# Reviewing a nanobody design against CutA

The target is CutA, a divalent-cation tolerance protein from Campylobacterota; the sequence used may represent a single domain.

Target sequence: MKVSDYCTITTTTDNQENVELITQTLLQKELAACVQTSSIESSYRWRGKIITSKEIRLDIKTKVSLFDEVKEAIEALHTYDVPEILMIKIDAASHNYLHWIDDETVKPHYTETVTDALLQKL

The binder is a 125-residue nanobody, numbered sequentially along its chain rather than by an antibody convention.

Starting sequence: EVQLVESGGGLVQPGGSLRLSCAASGVTFGPSIMGWFRQAPGKGREFVATHFTRDDGSRTNYADSVKGRFTISRDNAGNSVYLQMNSLRAEDTAVYYCLFVPFVDDEERRIGLYWGQGTQVTVSS

Folding the sequences together gives this model.
Amino acid sequence: MKVSDYCTITTTTDNQENVELITQTLLQKELAACVQTSSIESSYRWRGKIITSKEIRLDIKTKVSLFDEVKEAIEALHTYDVPEILMIKIDAASHNYLHWIDDETVKPHYTETVTDALLQKL
Amino acid sequence: EVQLVESGGGLVQPGGSLRLSCAASGVTFGPSIMGWFRQAPGKGREFVATHFTRDDGSRTNYADSVKGRFTISRDNAGNSVYLQMNSLRAEDTAVYYCLFVPFVDDEERRIGLYWGQGTQVTVSS
Repeated sequence: MKVSDYCTITTTTDNQENVELITQTLLQKELAACVQTSSIESSYRWRGKIITSKEIRLDIKTKVSLFDEVKEAIEALHTYDVPEILMIKIDAASHNYLHWIDDETVKPHYTETVTDALLQKL
Repeated sequence: EVQLVESGGGLVQPGGSLRLSCAASGVTFGPSIMGWFRQAPGKGREFVATHFTRDDGSRTNYADSVKGRFTISRDNAGNSVYLQMNSLRAEDTAVYYCLFVPFVDDEERRIGLYWGQGTQVTVSS
């Protein structure tokens, strides 16, 4: 187990229905161990003006190996054309927490490394 | 292969009703989200309604703009979803897309998220 195999993925949305849809999809498909939400205000430039809007930030605890699937789920379900999807790898964490992430997420598709190595020695 | 077939769109006057249907094939009945999004020309897609089914019950969600006018329901077999649209307004004009998110795929790890091809709803006097 390497700490760098784990990450937080962030996205934001402007409605609670989108939060629920993304959260339930990720948890039910075991693509994330946890989805945490927070109410935020976002300020950004849009068409020459500074816009402030209320959003909900999702912090998704999962494995780096699941990023592409999480990204595809968010893109498919999100109401923004170009949603924020950022991955932040974990530099340090408690071992029991990382074990919990492993327990609550799908195992890597590739699981038989020893067998594959033996078959490739010819 | 999972396929979604929408039907029931058409032209209707303001205040009228339509019923959309979406049938999913190539999938085993089970826990899932089914639902509807819509997209008007030149706009982003908009959430309309979802029907969430788990082993311990079901739940529905609606966009505020359609609450009290639209009703989502699901076939007991679990592979079809319906959207009853009443009191239709001009702003309901859009292509309506069916969404299917099975929670139990055929043991593959890839994302099983499926969209239909869309059915046009036009509300015009």

The site on CutA is largely helical, spanning Glu17 to Lys29 and Glu69 to Leu77, with loop residues at its edges. It mixes exposed leucines with charged and polar side chains, and the nanobody meets it with both its framework and its CDR loops.

All structures here are models, so every effect on binding is a prediction rather than a measurement. Each round makes substitutions in the template, meaning the best design so far, and is judged against it.

## 1. Arg109Tyr

Arg109Tyr, in CDR3, is predicted to be neutral. The arginine forms a salt bridge with target Glu69, whereas the uncharged tyrosine finds no lasting partner. Meanwhile, the backbone of binder Arg110 gains a hydrogen bond to target Lys29. Either the bridge contributes little or the new bond offsets its loss. The starting design remains the template.

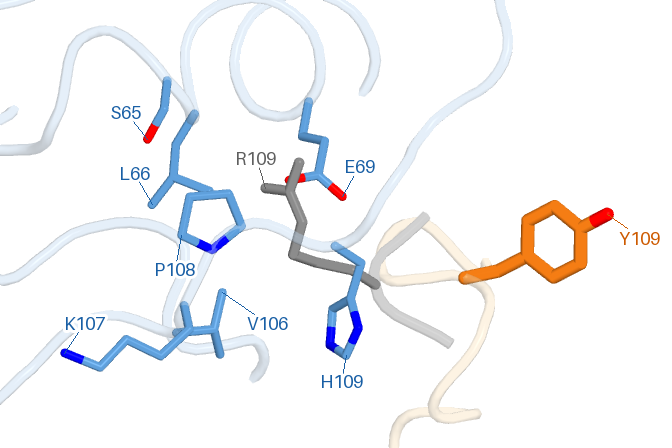
Arg109Tyr near target Glu69, Val106 and His109, with the old side chain in gray, the new one in orange and target residues in blue. Throughout, dashed lines are the polar contacts of just the one model drawn; the text goes by what most predictions agree on, which may be fewer bonds.

## 2. Leu99Tyr and Gly112Arg

Together, the CDR3 substitutions Leu99Tyr and Gly112Arg have a strongly negative predicted effect. In the template, Leu99 rests against target Leu21 and Leu77, and the backbone of Gly112 hydrogen-bonds to target Lys29. The variant cannot be placed reliably on CutA. Both replacements add bulk and polarity, so either could disturb the fit, and neither is kept.

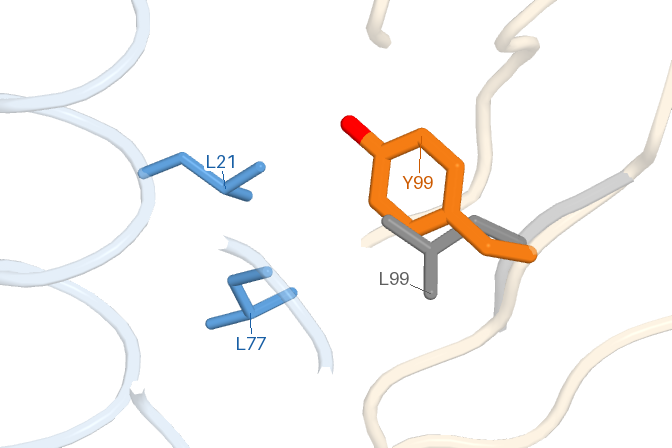
Leu99Tyr beside target Leu21 and Leu77, with the variant overlaid on the template's pose.

## 3. Val101Phe and Gly112Ala

With Val101Phe and Gly112Ala in CDR3, predicted binding is greatly reduced. Val101 normally lies against target Thr25, close to where Gly112 bonds to target Lys29, but this variant has no dependable binding mode. The ring may crowd the helix, or alanine may restrict a backbone shape that glycine allows. The pair is discarded with the cause unresolved.

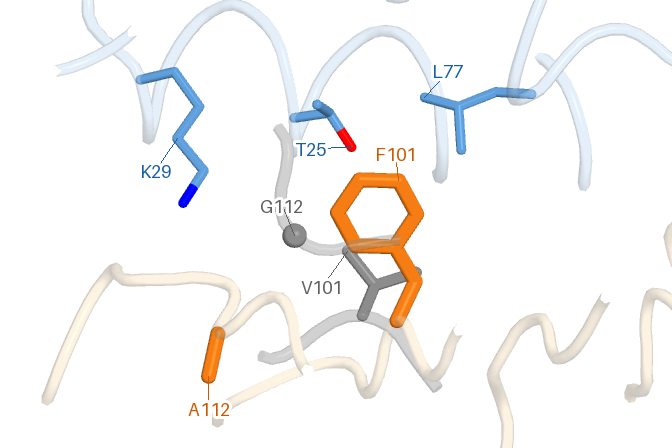
Val101Phe and Gly112Ala with target Thr25, Lys29 and Leu77.

## 4. Val101Thr

Val101Thr alone is computed to be highly unfavorable. The nonpolar contact with target Thr25 gives way to an uncertain pose. Threonine has nearly the shape of valine but trades a methyl for a hydroxyl, which is costly to bury without a partner. This suggests that the position needs nonpolar character, and valine stays.

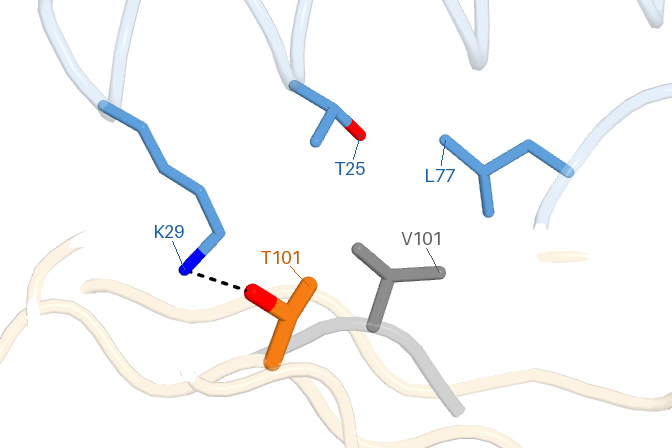
Val101Thr among target Thr25, Lys29 and Leu77.

## 5. Leu99Ser

The Leu99Ser variant underperforms in silico by a wide margin. Leucine spans target Leu21 and Leu77, one on each helix, and with serine the model settles on no convincing complex. A short, polar side chain probably leaves that hydrophobic patch poorly covered. The template keeps its leucine.

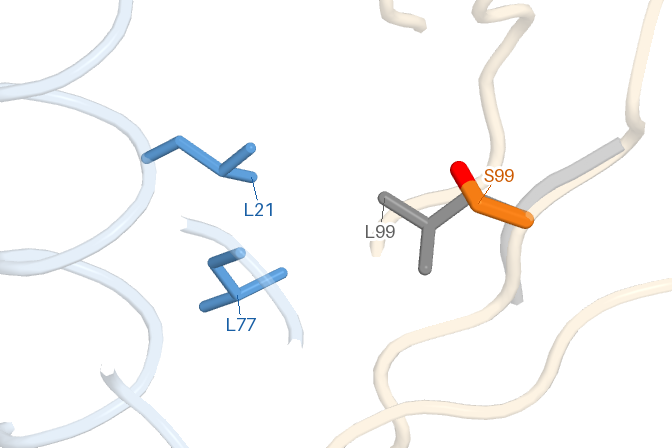
Leu99Ser, superposed on the template's pose, with target Leu21 and Leu77.

## 6. Arg59Asn and Val101Leu

Combining Arg59Asn in CDR2 with Val101Leu in CDR3 is predicted to be severely deleterious. The template has a salt bridge from Arg59 to target Glu20, along with the Val101 contact on target Thr25; the variant's placement is too doubtful to assign either. Asparagine removes the charge, while leucine stays nonpolar but is longer and branches differently. Their effects cannot be separated, and both are dropped.

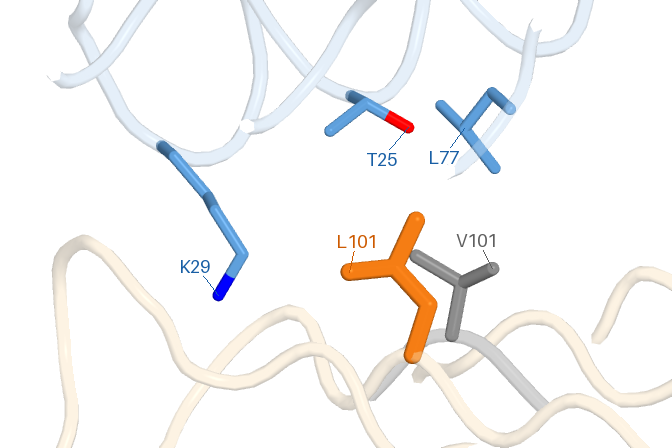
Val101Leu next to target Thr25, Lys29 and Leu77.

## 7. Phe52Ser and Gly112Ala

The predicted effect of Phe52Ser in CDR2 plus Gly112Ala is strongly negative. Phe52 lies across target Gln24 and Gln28 in the template, and no trustworthy pose emerges after the substitutions. Losing the ring is one possible cause. However, all three variants that replace Gly112 fare badly, which casts suspicion on that position without isolating it. The template stands.

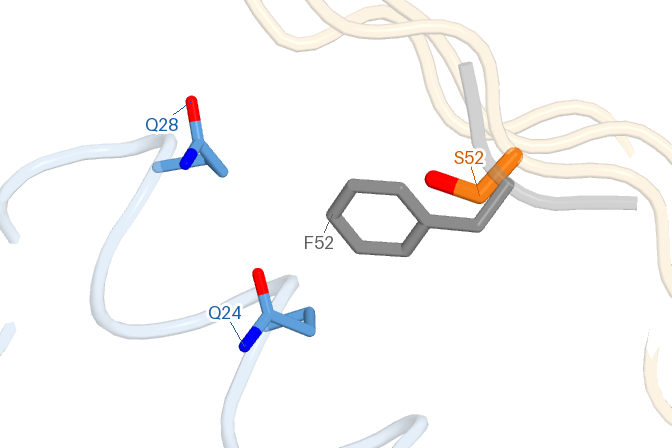
Phe52Ser facing target Gln24 and Gln28.

## 8. Asp105Glu

Predicted binding is essentially unchanged by Asp105Glu in CDR3. Aspartate forms a salt bridge with target Lys29, while the longer glutamate only grazes that lysine despite having the same charge. The bridge therefore seems to add little, as is common for ion pairs near solvent. The substitution is not adopted.

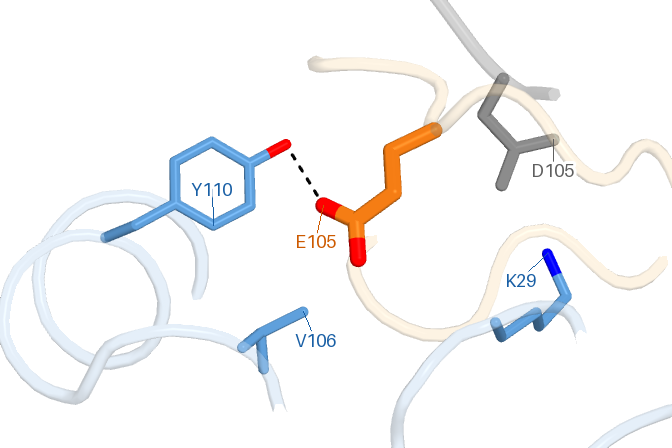
Asp105Glu with target Lys29, Val106 and Tyr110.

## 9. Leu99Phe

Leu99Phe is computed to be unfavorable, though less severely than Leu99Ser. The leucine's contacts with target Leu21 and Leu77 are again replaced by an unreliable pose. Phenylalanine preserves hydrophobicity, but its flat, rigid ring may fit poorly where a branched aliphatic chain sits. Shape appears to matter alongside polarity, and leucine is retained.

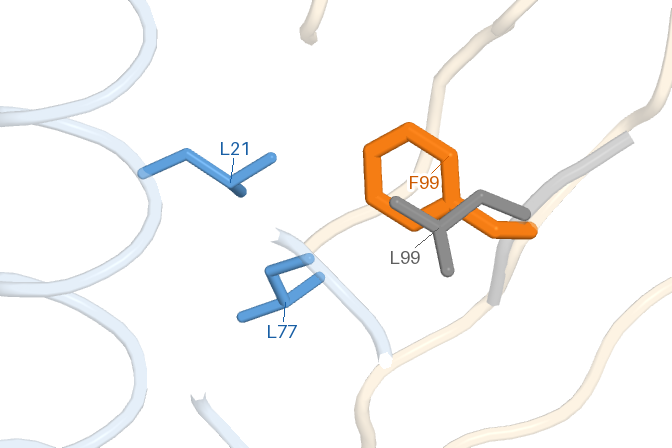
Leu99Phe against target Leu21 and Leu77.

## 10. Arg59Lys and Leu99Glu

A variant carrying Arg59Lys and Leu99Glu heavily underperforms in silico and yields no credible complex. Lysine could in principle preserve the bridge to target Glu20, but glutamate brings a charge to the position that covers target Leu21 and Leu77. Given the single substitutions at 99, glutamate is the likelier cause, although the pairing prevents proof. Neither is carried forward.

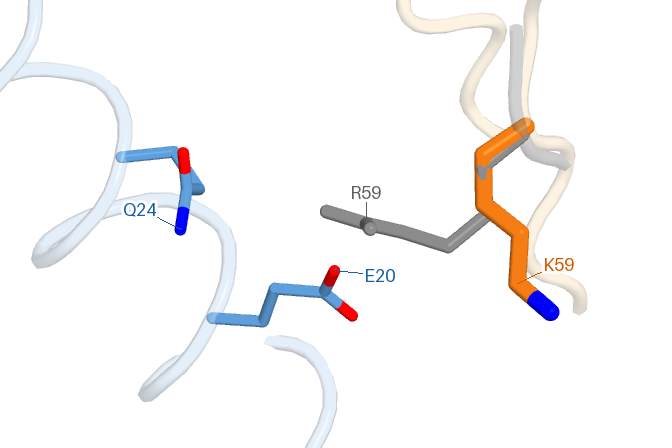
Arg59Lys near target Glu20 and Gln24, with the variant mapped onto the template's pose.

## 11. Arg59Asp and Leu113Phe

Arg59Asp together with Leu113Phe in CDR3 is predicted to be neutral. Aspartate reverses the charge facing target Glu20 and makes no persistent contact. Phe113 keeps the leucine's contacts with target Ala73 and Leu77 and extends to Thr25, Lys29 and Ala76, while binder Val101 loses touch with Thr25.

Gains and losses may cancel, but the pose evidently can survive without the Arg59 bridge. The template stays as it is.

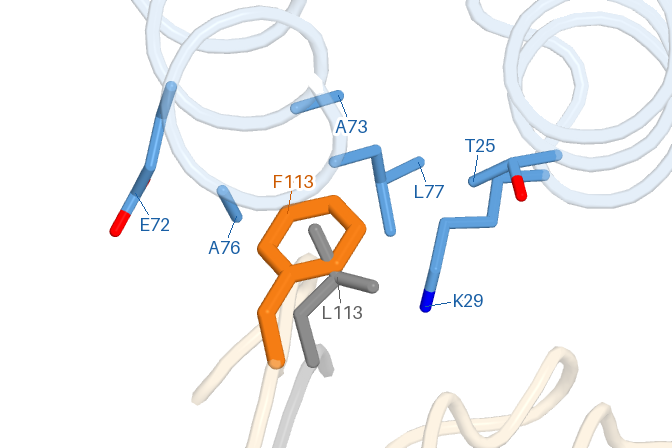
Leu113Phe among target Thr25, Lys29, Ala73, Ala76 and Leu77.

## 12. Ile33Lys and Arg54Tyr

Predicted binding is sharply reduced by Ile33Lys in CDR1 with Arg54Tyr in CDR2. In the template, Ile33 sits on target Leu21 and Arg54 merely brushes target Gln28. The variant has no well-defined pose. Placing a charge against the leucine is the more plausible problem, though this is untested on its own. Both substitutions are set aside.

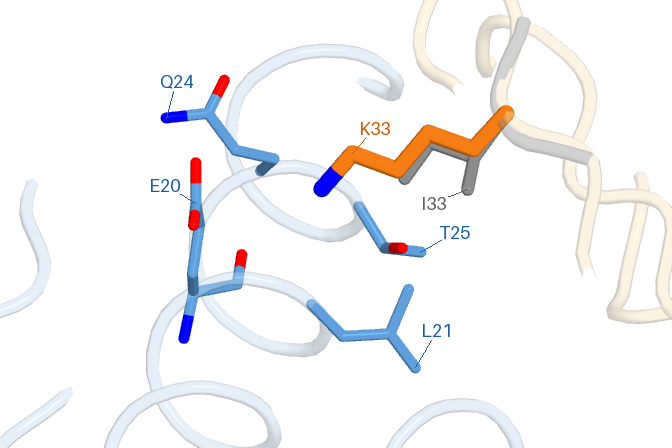
Ile33Lys by target Glu20, Leu21, Gln24 and Thr25, with the variant overlaid on the template's pose.

## 13. Ile111Met

Ile111Met in CDR3 leaves predicted binding about the same. Methionine contacts target Leu31 and Glu69 just as isoleucine does, and the backbone of binder Arg110 picks up a hydrogen bond to target Lys29. A flexible nonpolar chain seems to cover this surface equally well, so the starting design is still the template.

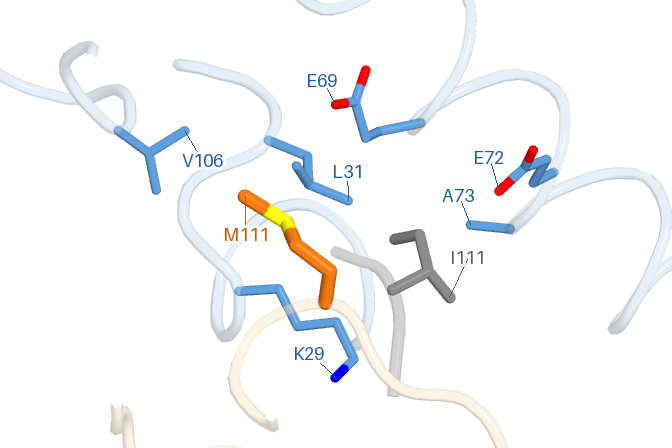
Ile111Met with target Lys29, Leu31 and Glu69.

## 14. Val104Gly and Leu113Val

The predicted effect of Val104Gly and Leu113Val, both in CDR3, is positive. Position 104 has no stable contact with CutA before or after. At 113, the shorter valine stays on target Leu77 and trades Ala73 for Ala76.

These small contact changes do not explain the gain. Glycine may ease the loop's conformation, or valine may sit more comfortably on the helix. Both enter the template, with neither credited alone.

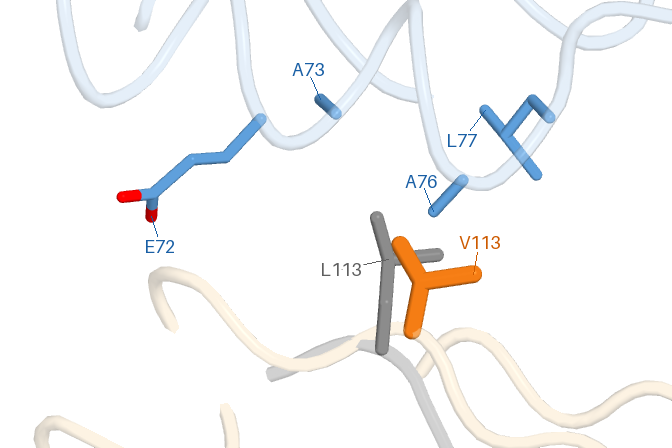
Leu113Val beside target Ala73, Ala76 and Leu77.

## 15. Phe52Gly and Ile111Leu

With Phe52Gly and Ile111Leu, the design outperforms the new template in silico. Glycine gives up the ring's contacts with target Gln24 and Gln28. Ile111, which in this template only skims target Lys29 and Glu69, becomes a leucine that rests firmly against Glu69.

Closer packing at 111 may help, as may removing bulk at 52. The ring is dispensable in this setting, which adds to the suspicion about Gly112Ala in round 7. Both substitutions are carried forward.

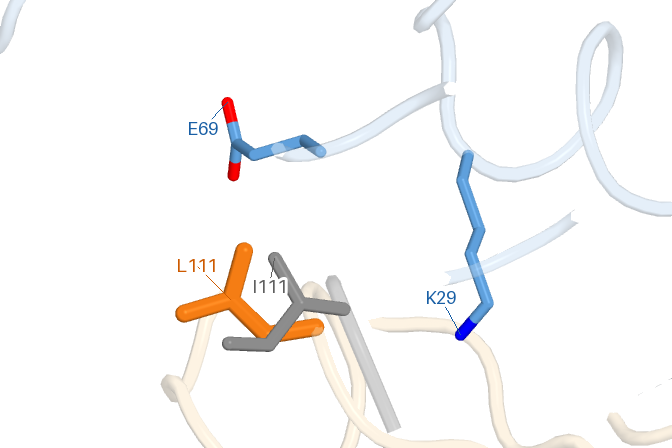
Ile111Leu near target Lys29 and Glu69.

## 16. Leu111Thr

Leu111Thr is predicted to be deleterious. The leucine's packing against target Glu69 disappears, and threonine makes only a glancing contact with target Lys29. The shorter, more polar side chain probably cannot reach and cover the same surface. Leucine remains in the template.

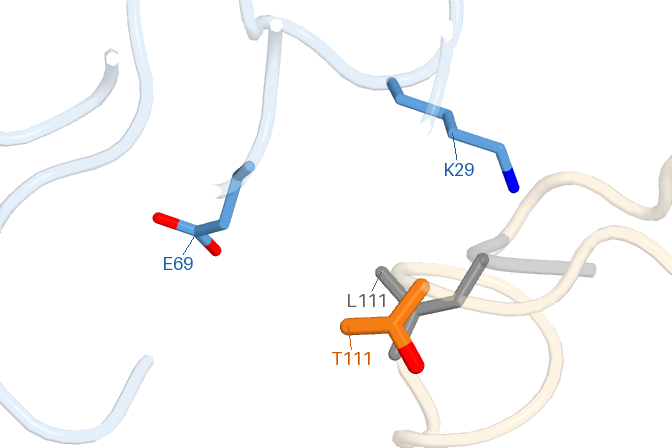
Leu111Thr with target Lys29 and Glu69.

## 17. Leu111Tyr

Leu111Tyr is computed to be highly favorable. Where leucine contacts only target Glu69, the tyrosine also reaches Leu31. Binder Arg110 rearranges as well, giving up a salt bridge to target Glu69 and its own backbone bond to Lys29. It now hydrogen-bonds to the backbone of target Lys29, forms a salt bridge with Glu30 and lies against Val106.

Isoleucine and methionine also touch Leu31 in earlier models, so that contact alone is unlikely to explain the gain. The broad ring and the repositioned arginine probably act together. This variant becomes the template.

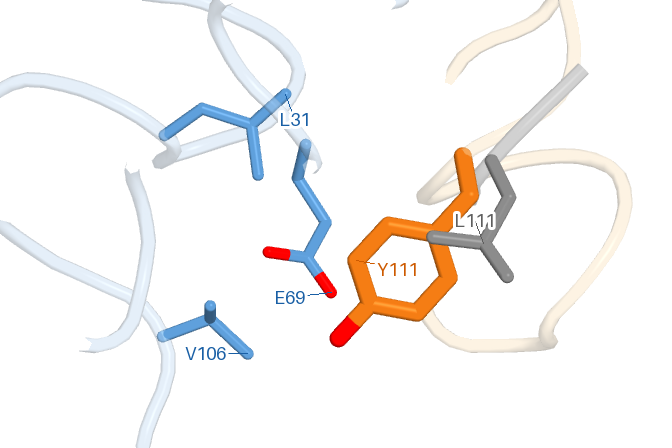
Leu111Tyr among target Leu31, Glu69 and Val106.

## 18. Ile33Asn and Val101Tyr

For Ile33Asn combined with Val101Tyr, the predicted effect is strongly negative. The template's contacts from Ile33 to target Leu21 and from Val101 to target Thr25 give way to an unresolved pose. Both substitutions bring polar groups to nonpolar contacts, and tyrosine adds considerable bulk. Either could be responsible, and neither is kept.

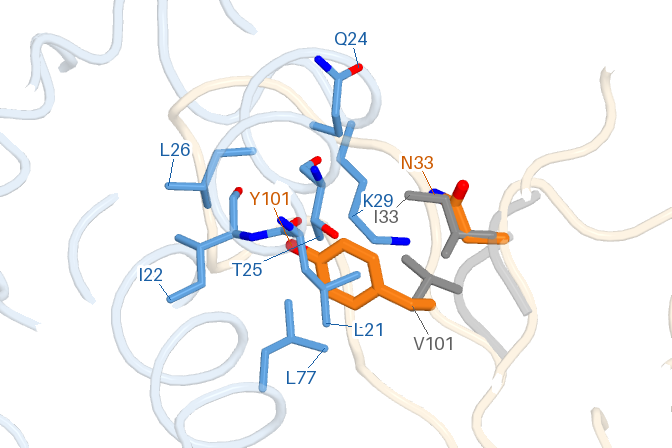
Val101Tyr and Ile33Asn around target Leu21, Gln24, Thr25 and Lys29, with the variant superposed on the template's pose.

## The resulting design

The best design comes from round 17 and differs from the start by Phe52Gly, Val104Gly, Ile111Tyr and Leu113Val. It far outperforms the starting nanobody in silico, and its interface is modeled with confidence.

Final sequence: EVQLVESGGGLVQPGGSLRLSCAASGVTFGPSIMGWFRQAPGKGREFVATHGTRDDGSRTNYADSVKGRFTISRDNAGNSVYLQMNSLRAEDTAVYYCLFVPFGDDEERRYGVYWGQGTQVTVSS

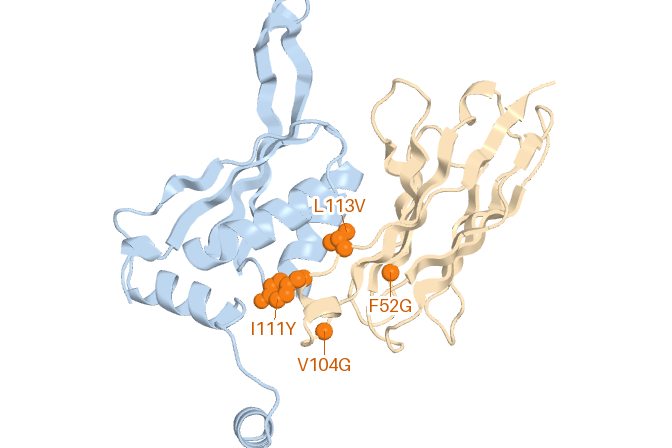
The final complex, with CutA in pale blue, the nanobody in pale orange and side chains that differ from the start as orange spheres.

## What the predictions favor against CutA

The predictions favor close nonpolar cover over target Leu21, Thr25 and Leu77. Keep binder Leu99 and Val101, since every variant that replaces either does worse. Ile33 also looks worth keeping, although it is only changed in pairs. At 113, a hydrophobic side chain suits target Ala76 and Leu77, with some latitude in size.

The clearest opportunity is at binder position 111, where tyrosine covers target Leu31 and Glu69 while neighboring Arg110 engages Glu30 and Val106. Target Lys29 takes hydrogen bonds from the backbone of binder Pro102, Arg109 and Gly112, so preserving that glycine is prudent. In the framework, Phe37 covers target Leu21, Asn61 bonds to Glu20, and Arg45 and Trp115 bond to the target backbone around Ala76; these positions are untested.

The original salt bridges from binder Arg59, Asp105 and Arg109 appear expendable, as does the ring at 52. The predictions argue against polar or charged groups on the leucine patch, extra bulk at 99 or 101, and a short polar residue at 111.